Engineer: The binder covers a mostly helical surface, mixing leucines with charged side chains, on a bacterial methyltransferase type 11 domain-containing protein.

The target sequence is: MNGNHRSALIDTLDPDLWVQTHRATYNRMAADYTRRIDDYAASEEAERFVRMTATSPVHEPSILDAGCGPGRDACLLKLAGARITGLELSEAMLYEAQLLDNEQLCQGDVRQLPLRSDAFDGVWCFAVLGHLPPVSVPSVLAEFRRVVGNGWLYIVVREGTGVRRTAWEETLPRYFTDFTLTGLTQQLYGANFSIKERGVWSGPDSHHWLHVIAQGT

The starting 92-residue minibinder is: MESKAERRLRRLARRFLKRLGEYERNELLEAAREILRAIADSDDIDFEKYIEQIEELEEKIPEEDSPAFRYLRRALRQLLIALRYIRRRRRR

A model of the two together, with the target as the first chain:
Amino acid sequence: MNGNHRSALIDTLDPDLWVQTHRATYNRMAADYTRRIDDYAASEEAERFVRMTATSPVHEPSILDAGCGPGRDACLLKLAGARITGLELSEAMLYEAQLLDNEQLCQGDVRQLPLRSDAFDGVWCFAVLGHLPPVSVPSVLAEFRRVVGNGWLYIVVREGTGVRRTAWEETLPRYFTDFTLTGLTQQLYGANFSIKERGVWSGPDSHHWLHVIAQGT
Amino acid sequence: MESKAERRLRRLARRFLKRLGEYERNELLEAAREILRAIADSDDIDFEKYIEQIEELEEKIPEEDSPAFRYLRRALRQLLIALRYIRRRRRR
């Protein structure tokens, strides 16, 4: 019947083991990862997103930096006029974020946000969804929809198909989910978001990155 | 008249200035603190001057992974991003 045996493949890990493997890897590589990404500044995107989340000229929109890592983007979002709450699972990445004196930080898993419904005007999700197993993406988007209501969502993900296994410096495992624009669009629609803007970047690492602004419907 | 972003920049500079004071003194931290103090206190921020000074200081930070240098690197990078952001908006 079954002439082919596969050893237990890491690409079939349960979602919790996948996420905990990433947590462990990022705890080990936090300083190096921070140096790699600290040069990037999505200034125009931050300004535009904050403006879209604002309900009046005097309202300071509340934005969740979901999977904030070392807190790189919080400065830009604050300069653009937002009040920021950062959420990150990795303890070492949270420590990096605390060094920047970010005012609101919490440890948490984007698959089940420890935050109440309708708490934010927007969610900033930059290079986060790719760190999750594909099966978890619908629940993450549902949590984003819950905390933002009819507000706004910004997503940046790597363009591609399927799941990849890789390693940081050859030894610390990482798994990635890549997205097509069509696939991401369908998942956002299924989570009651409508896409308002979308595009493709060539990133500093020579990969293509999808960016999408969506609004809860 | 000072913009909201410029007020936020001054607050950022004051926070970094305070945090840098919590580390052991060295020449790079003191140079950074002088730049931060100048930004926080100046009546009219000279963005090109401070961008150049920060870029020069960043090049001098050793690759060593000390707590002080790790923080300094992060603070200067964030300050540089903030200065460039505000400069860009003023040119519009």

Analyst: Its helices 1 and 4 face that surface. All structures and binding changes here are computed, not measured in a lab.

Engineer: Each round mutates the parent sequence, the best binder so far, and the contact partners I name are target residues. Q78 hydrogen-bonds to R72's backbone and touches L100. How does Q78→S look for binding?

Analyst: Poor; predicted binding deteriorates. Serine only grazes target C75 and L100, and is probably too short for this site.

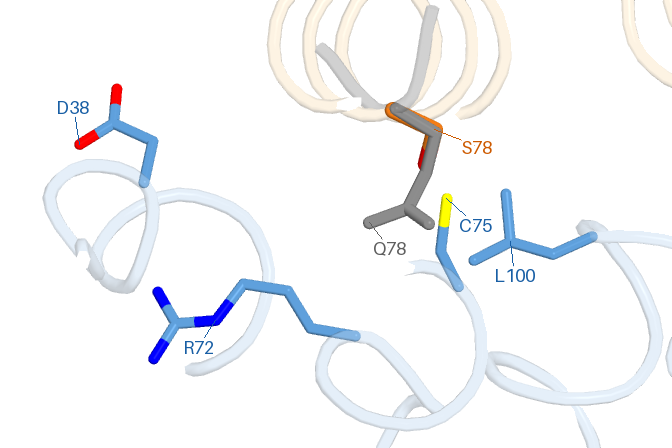
Q78→S is shown with target D38, R72, C75 and L100 (old side chain gray, new orange, target blue). Each close-up shows one of several predicted models, with close polar atoms joined by dashes; only those that persist from model to model count as bonds in the text.

Engineer: R19 pairs with D101, and I81 touches A41 and L76. R74 pairs with D38 and hydrogen-bonds to the P70 and E96 backbones. True or false: R19→K + R74→K + I81→Q would outperform the parent sequence.

Analyst: False, it is predicted to underperform badly. The lysines lose those polar contacts, and glutamine keeps only target L76. Lysine may be unable to replace arginine's branched hydrogen-bonding tip.

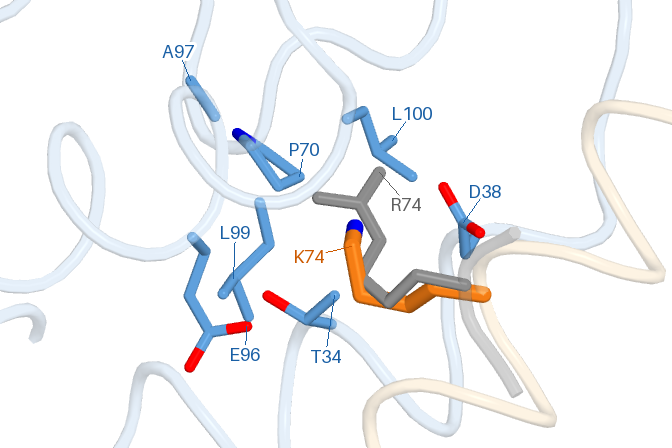
R74→K is shown with target T34, D38, P70 and E96.

Engineer: A82 rests against L79. Would A82→F mature affinity?

Analyst: No, predicted affinity erodes sharply. Phenylalanine still meets target L79, but binder R8 loses that contact, suggesting crowding.

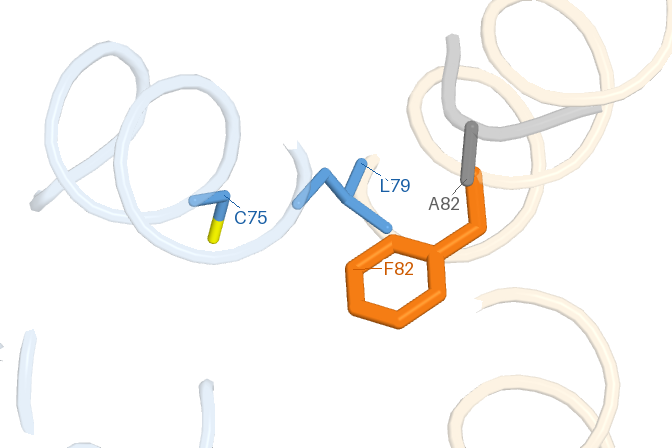
A82→F is shown with target C75 and L79.

Engineer: R19→F replaces the arginine paired with D101. Does the variant bind less or more avidly?

Analyst: Less avidly, by prediction. The ring merely brushes target L99, apparently a poor trade for a salt bridge.

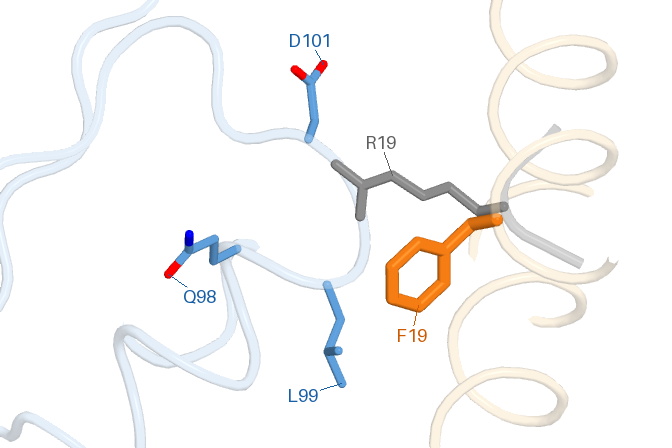
R19→F is shown with target Q98, L99 and D101.

Engineer: Besides its polar contacts, R74 lies against T34, P70 and L100. How does R74→A look?

Analyst: Poor; modelled binding weakens. Alanine touches only target L99 and the binder shifts, suggesting that arginine anchors it.

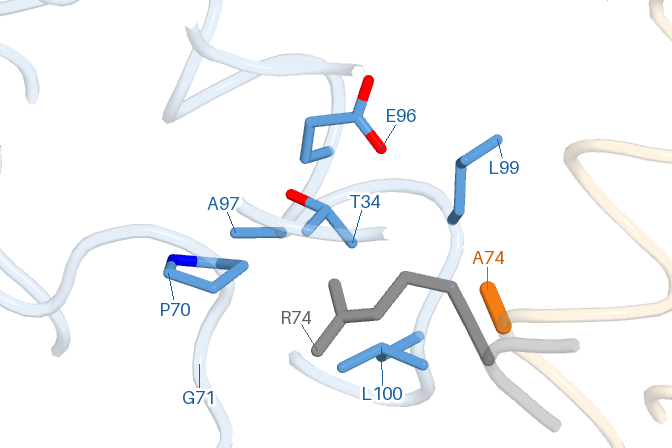
R74→A is shown with target T34, P70, E96 and L99.

Engineer: R74→Y + Q78→E + R89→Y replaces two backbone-binding residues and an E47 partner. True or false: it would outperform the parent sequence.

Analyst: False, predicted binding is far worse. No reliable placement emerges, so contacts cannot explain why.

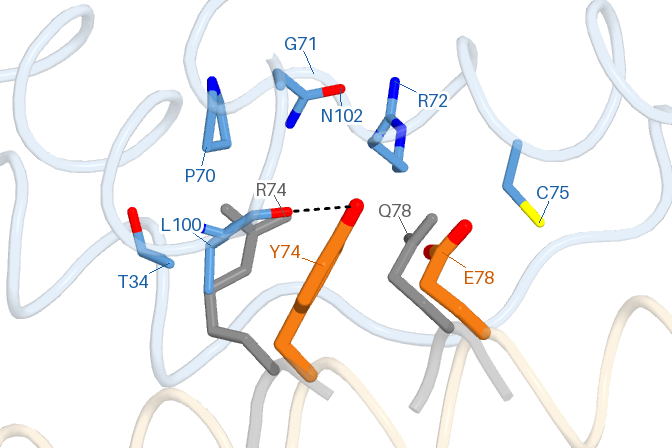
R74→Y + Q78→E is shown with target P70, R72 and L100.

Engineer: R15 pairs with E103, F16 grazes L100, and R77 pairs with D39. Would R15→N + F16→Q + R77→H mature affinity?

Analyst: No, computed affinity erodes. Binder N15 and Q16 make no lasting contact, while H77 simply touches target D39. The two lost salt bridges may contribute.

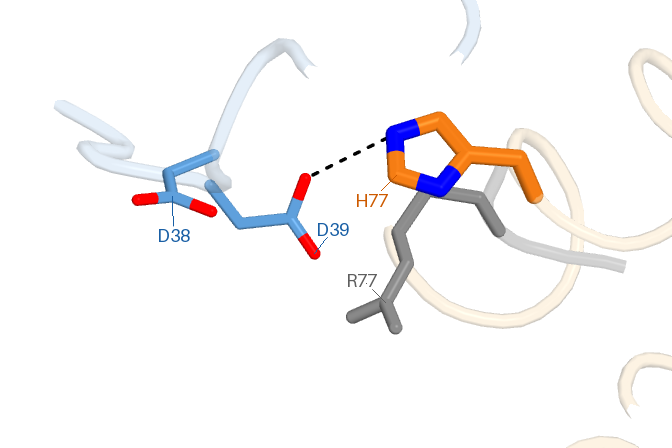
R77→H is shown with target D38 and D39.

Engineer: R73 lies against the similarly charged R35, while R77 and R92 pair with D39 and E47. Does R73→M + R77→Q + R92→Y bind less or more avidly?

Analyst: Much less avidly, the predictions say. The binder's position becomes uncertain, leaving the cause unresolved.

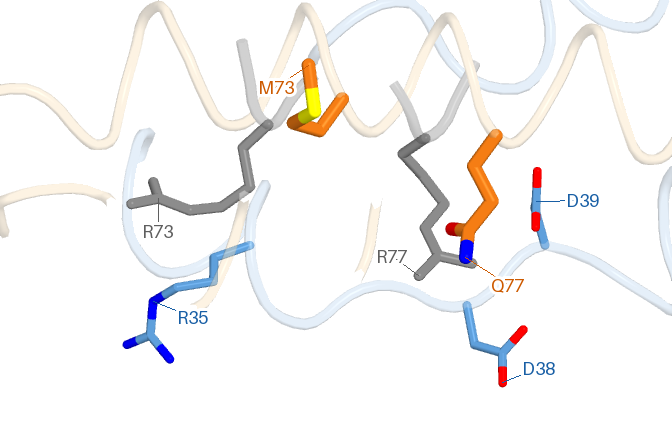
R73→M + R77→Q is shown with target R35, D38 and D39.

Engineer: R70 forms a salt bridge with E96. How does R70→H look?

Analyst: Promising: predicted binding improves, and the parent sequence adopts it. Histidine hydrogen-bonds to target E96 and touches A31, while binder R74 gains a salt bridge to E96. The compact ring may let both share that glutamate.

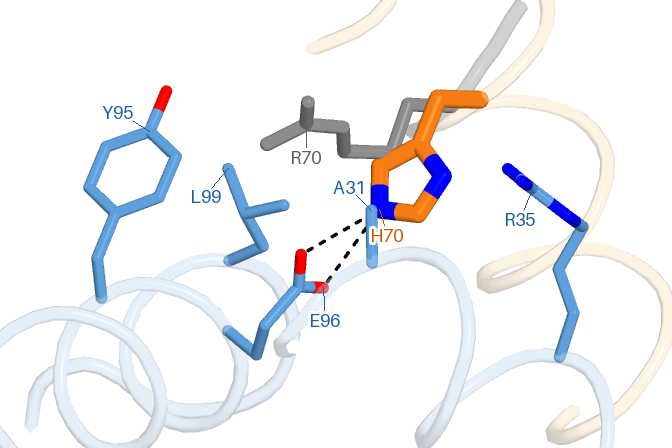
R70→H is shown with target A31 and E96.

Engineer: R88 now pairs with E44 and E47. True or false: R88→K would outperform this parent sequence.

Analyst: False, they are predicted to tie, so R88 stays. Lysine keeps the bridge to target E44, which seems sufficient.

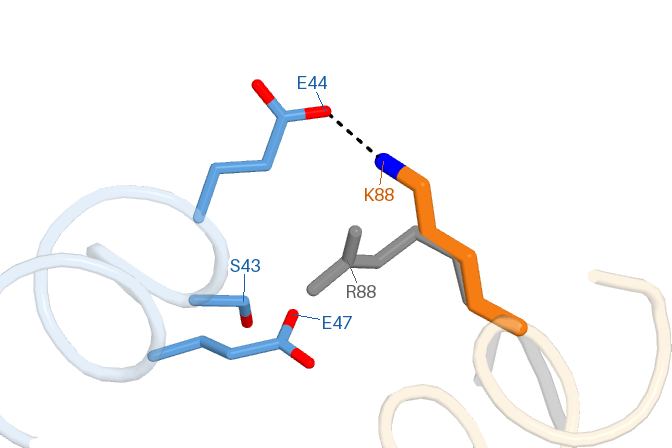
R88→K is shown with target S43, E44 and E47.

Engineer: R8 pairs with E60, hydrogen-bonds to K78's backbone, and touches L79 and G81. Would R8→Y mature affinity?

Analyst: No, predicted affinity stays flat, and the parent sequence stands. Tyrosine lies against target C75, K78 and L79 and hydrogen-bonds to D101, apparently an even exchange.

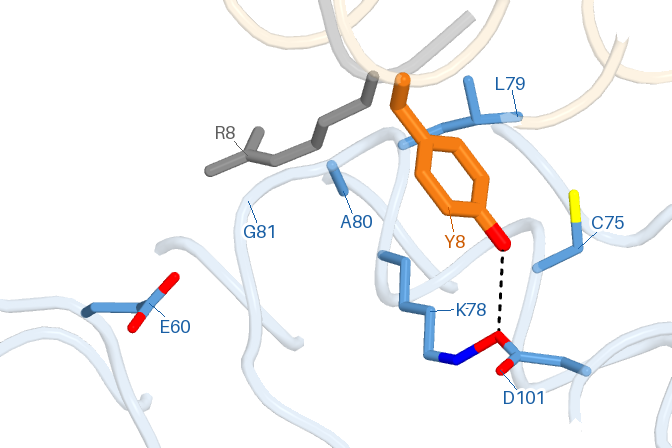
R8→Y is shown with target E60, K78, L79 and D101.

Engineer: Q78 currently touches L100, and I81 touches A41 and L76. Does R8→Y + Q78→R + I81→L bind less or more avidly?

Analyst: More avidly, by prediction, and all three carry forward. Tyrosine repeats its contacts. Arginine hydrogen-bonds to target P70's backbone and lies along C75 and L100, while leucine meets C75 and L76. Since tyrosine alone ties, the other mutations probably contribute by enclosing C75, though neither is isolated.

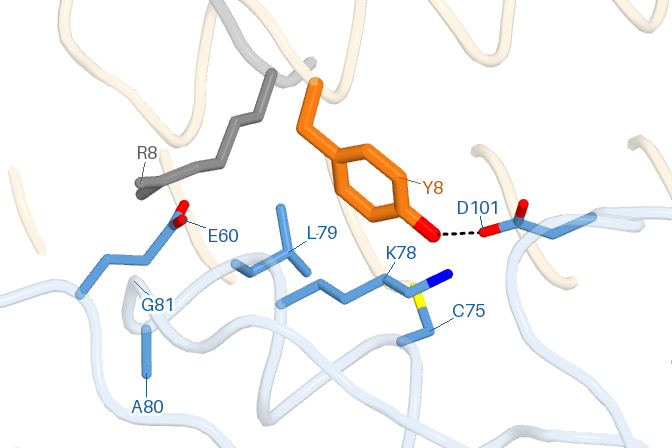
R8→Y is shown with target C75, K78, L79 and D101.

Engineer: F16 now rests on L100, G21 has no stable partner, and R73 touches R35. How does F16→Y + G21→S + R73→Y look?

Analyst: Very poor; predicted binding deteriorates sharply. Without a dependable binding arrangement, the contacts offer no explanation.

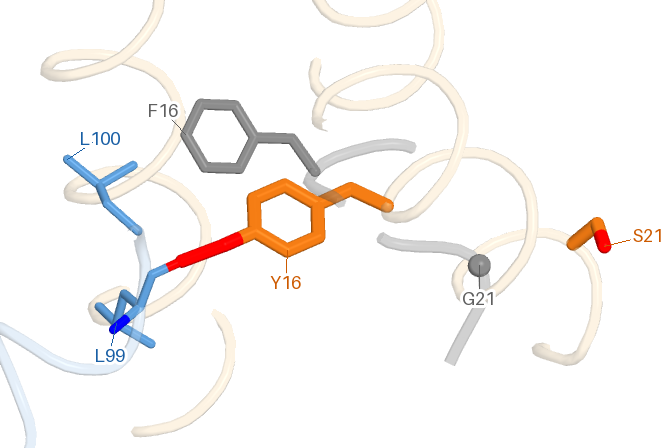
F16→Y + G21→S is shown with target L99 and L100.

Engineer: A5 touches L79, R78 reaches P70, and Y85 covers S43, L79 and A80. True or false: A5→L + R78→T + Y85→V would outperform the parent sequence.

Analyst: False, it is expected to bind far worse. Leucine and valine touch only target L79, and threonine only C75. Shortening binder positions 78 and 85 plausibly sacrifices needed reach.

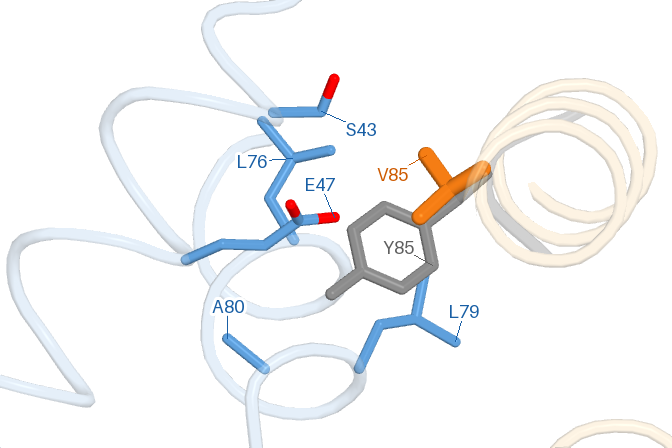
Y85→V is shown with target S43, L79 and A80.

Engineer: R15 now hydrogen-bonds to the Q98 and L100 backbones, loop residue D65 grazes R35, and A82 meets L79. Would R15→H + D65→Y + A82→V mature affinity?

Analyst: No, modelled affinity drops steeply. Histidine loses those hydrogen bonds, and tyrosine finds no steady partner. Valine keeps target L79 while binder A5 loses it, so crowding may also contribute.

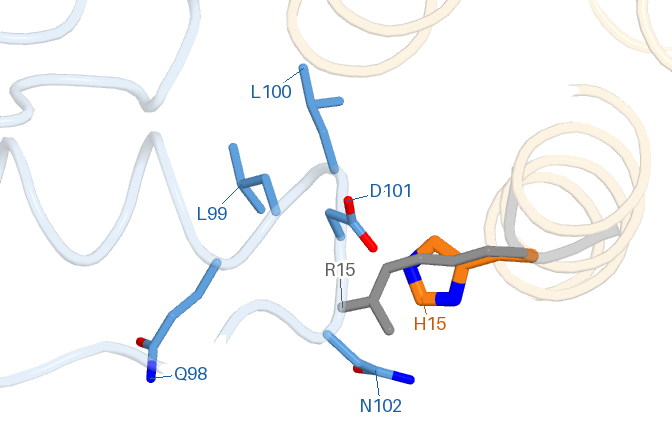
R15→H is shown with target Q98, L100 and D101.

Engineer: R11 pairs with E103. Does R11→Q bind less or more avidly?

Analyst: About equally avidly in the predictions, so R11 stays. Glutamine makes no lasting contact, suggesting this salt bridge is dispensable.

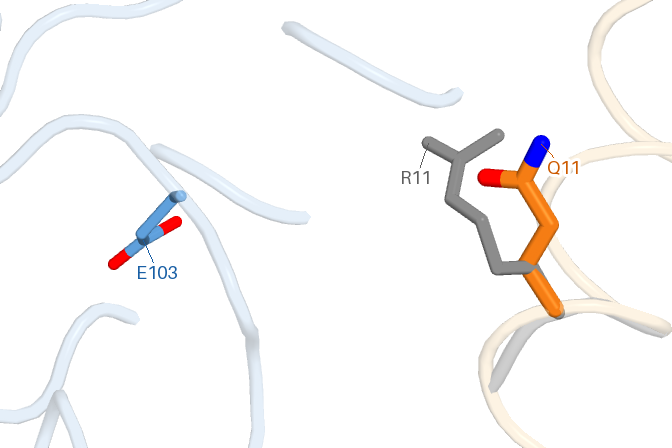
R11→Q is shown with target E103.

Engineer: L81 sits against C75 and L76, R84 grazes D39, and R89 pairs with E47. How does L81→R + R84→A + R89→T look?

Analyst: Poor; predicted binding declines. Arginine turns to target D38's backbone, alanine loses contact, and threonine only brushes E47. New salt bridges elsewhere apparently cannot offset these losses, including leucine's hydrophobic packing.

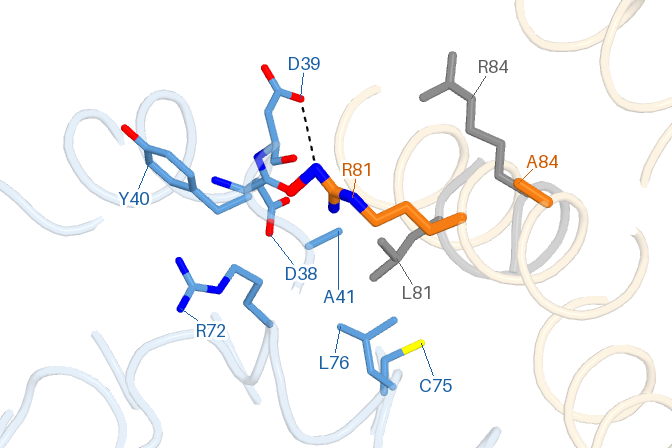
L81→R + R84→A is shown with target D38, D39, C75 and L76.

Engineer: L28, in helix 2, has no stable partner, R78 bonds to P70's backbone, and A82 touches L79. True or false: L28→Y + R78→Q + A82→T would outperform the parent sequence.

Analyst: False, computed binding is far weaker. Tyrosine finds no partner, glutamine keeps target C75 and L100 but loses P70, and threonine still meets L79. The missing hydrogen bond and extra bulk at binder position 82 are both plausible causes.

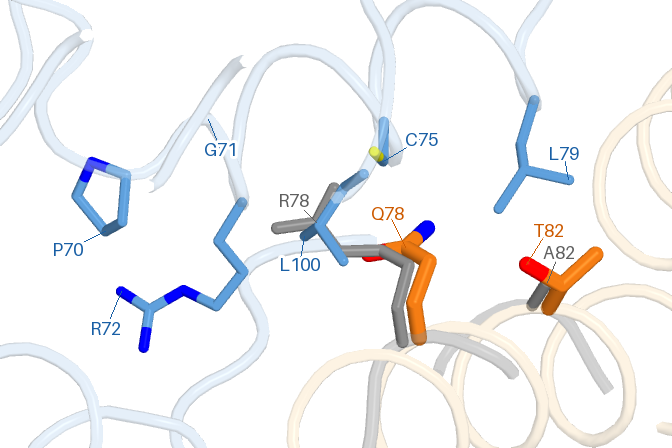
R78→Q + A82→T is shown with target P70, C75, L79 and L100.

Engineer: Which design is best overall?

Analyst: R8→Y + R70→H + Q78→R + I81→L, which has a confidently modelled interface and far better predicted binding than the start.

Its sequence is: MESKAERYLRRLARRFLKRLGEYERNELLEAAREILRAIADSDDIDFEKYIEQIEELEEKIPEEDSPAFHYLRRALRRLLLALRYIRRRRRR

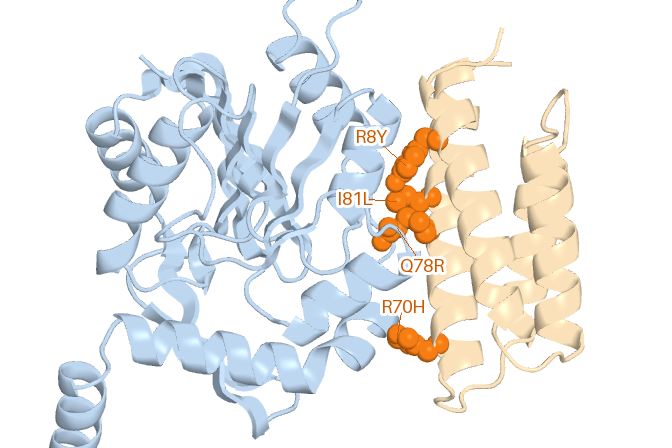
The final complex shows the target pale blue, the binder pale orange and the mutated side chains as orange spheres.

Engineer: What does this target want from a binder?

Analyst: The predictions favor covering target C75, L76, L79 and L100, with binder L81 and Y85 supplying hydrophobic bulk and position 8 accepting tyrosine or arginine. They favor compact H70 beside target E96, R19 opposite target D101 in the starting interface, and long arginines reaching the target backbone from binder position 74 and probably 78 and 15. Binder positions 11 and 88 tolerate glutamine and lysine, respectively.

They disfavor shortening binder residues 74 or 78 and enlarging A82. Polar replacements at 81 and losing R73 or R77 also look risky, though that evidence comes only from combined mutations.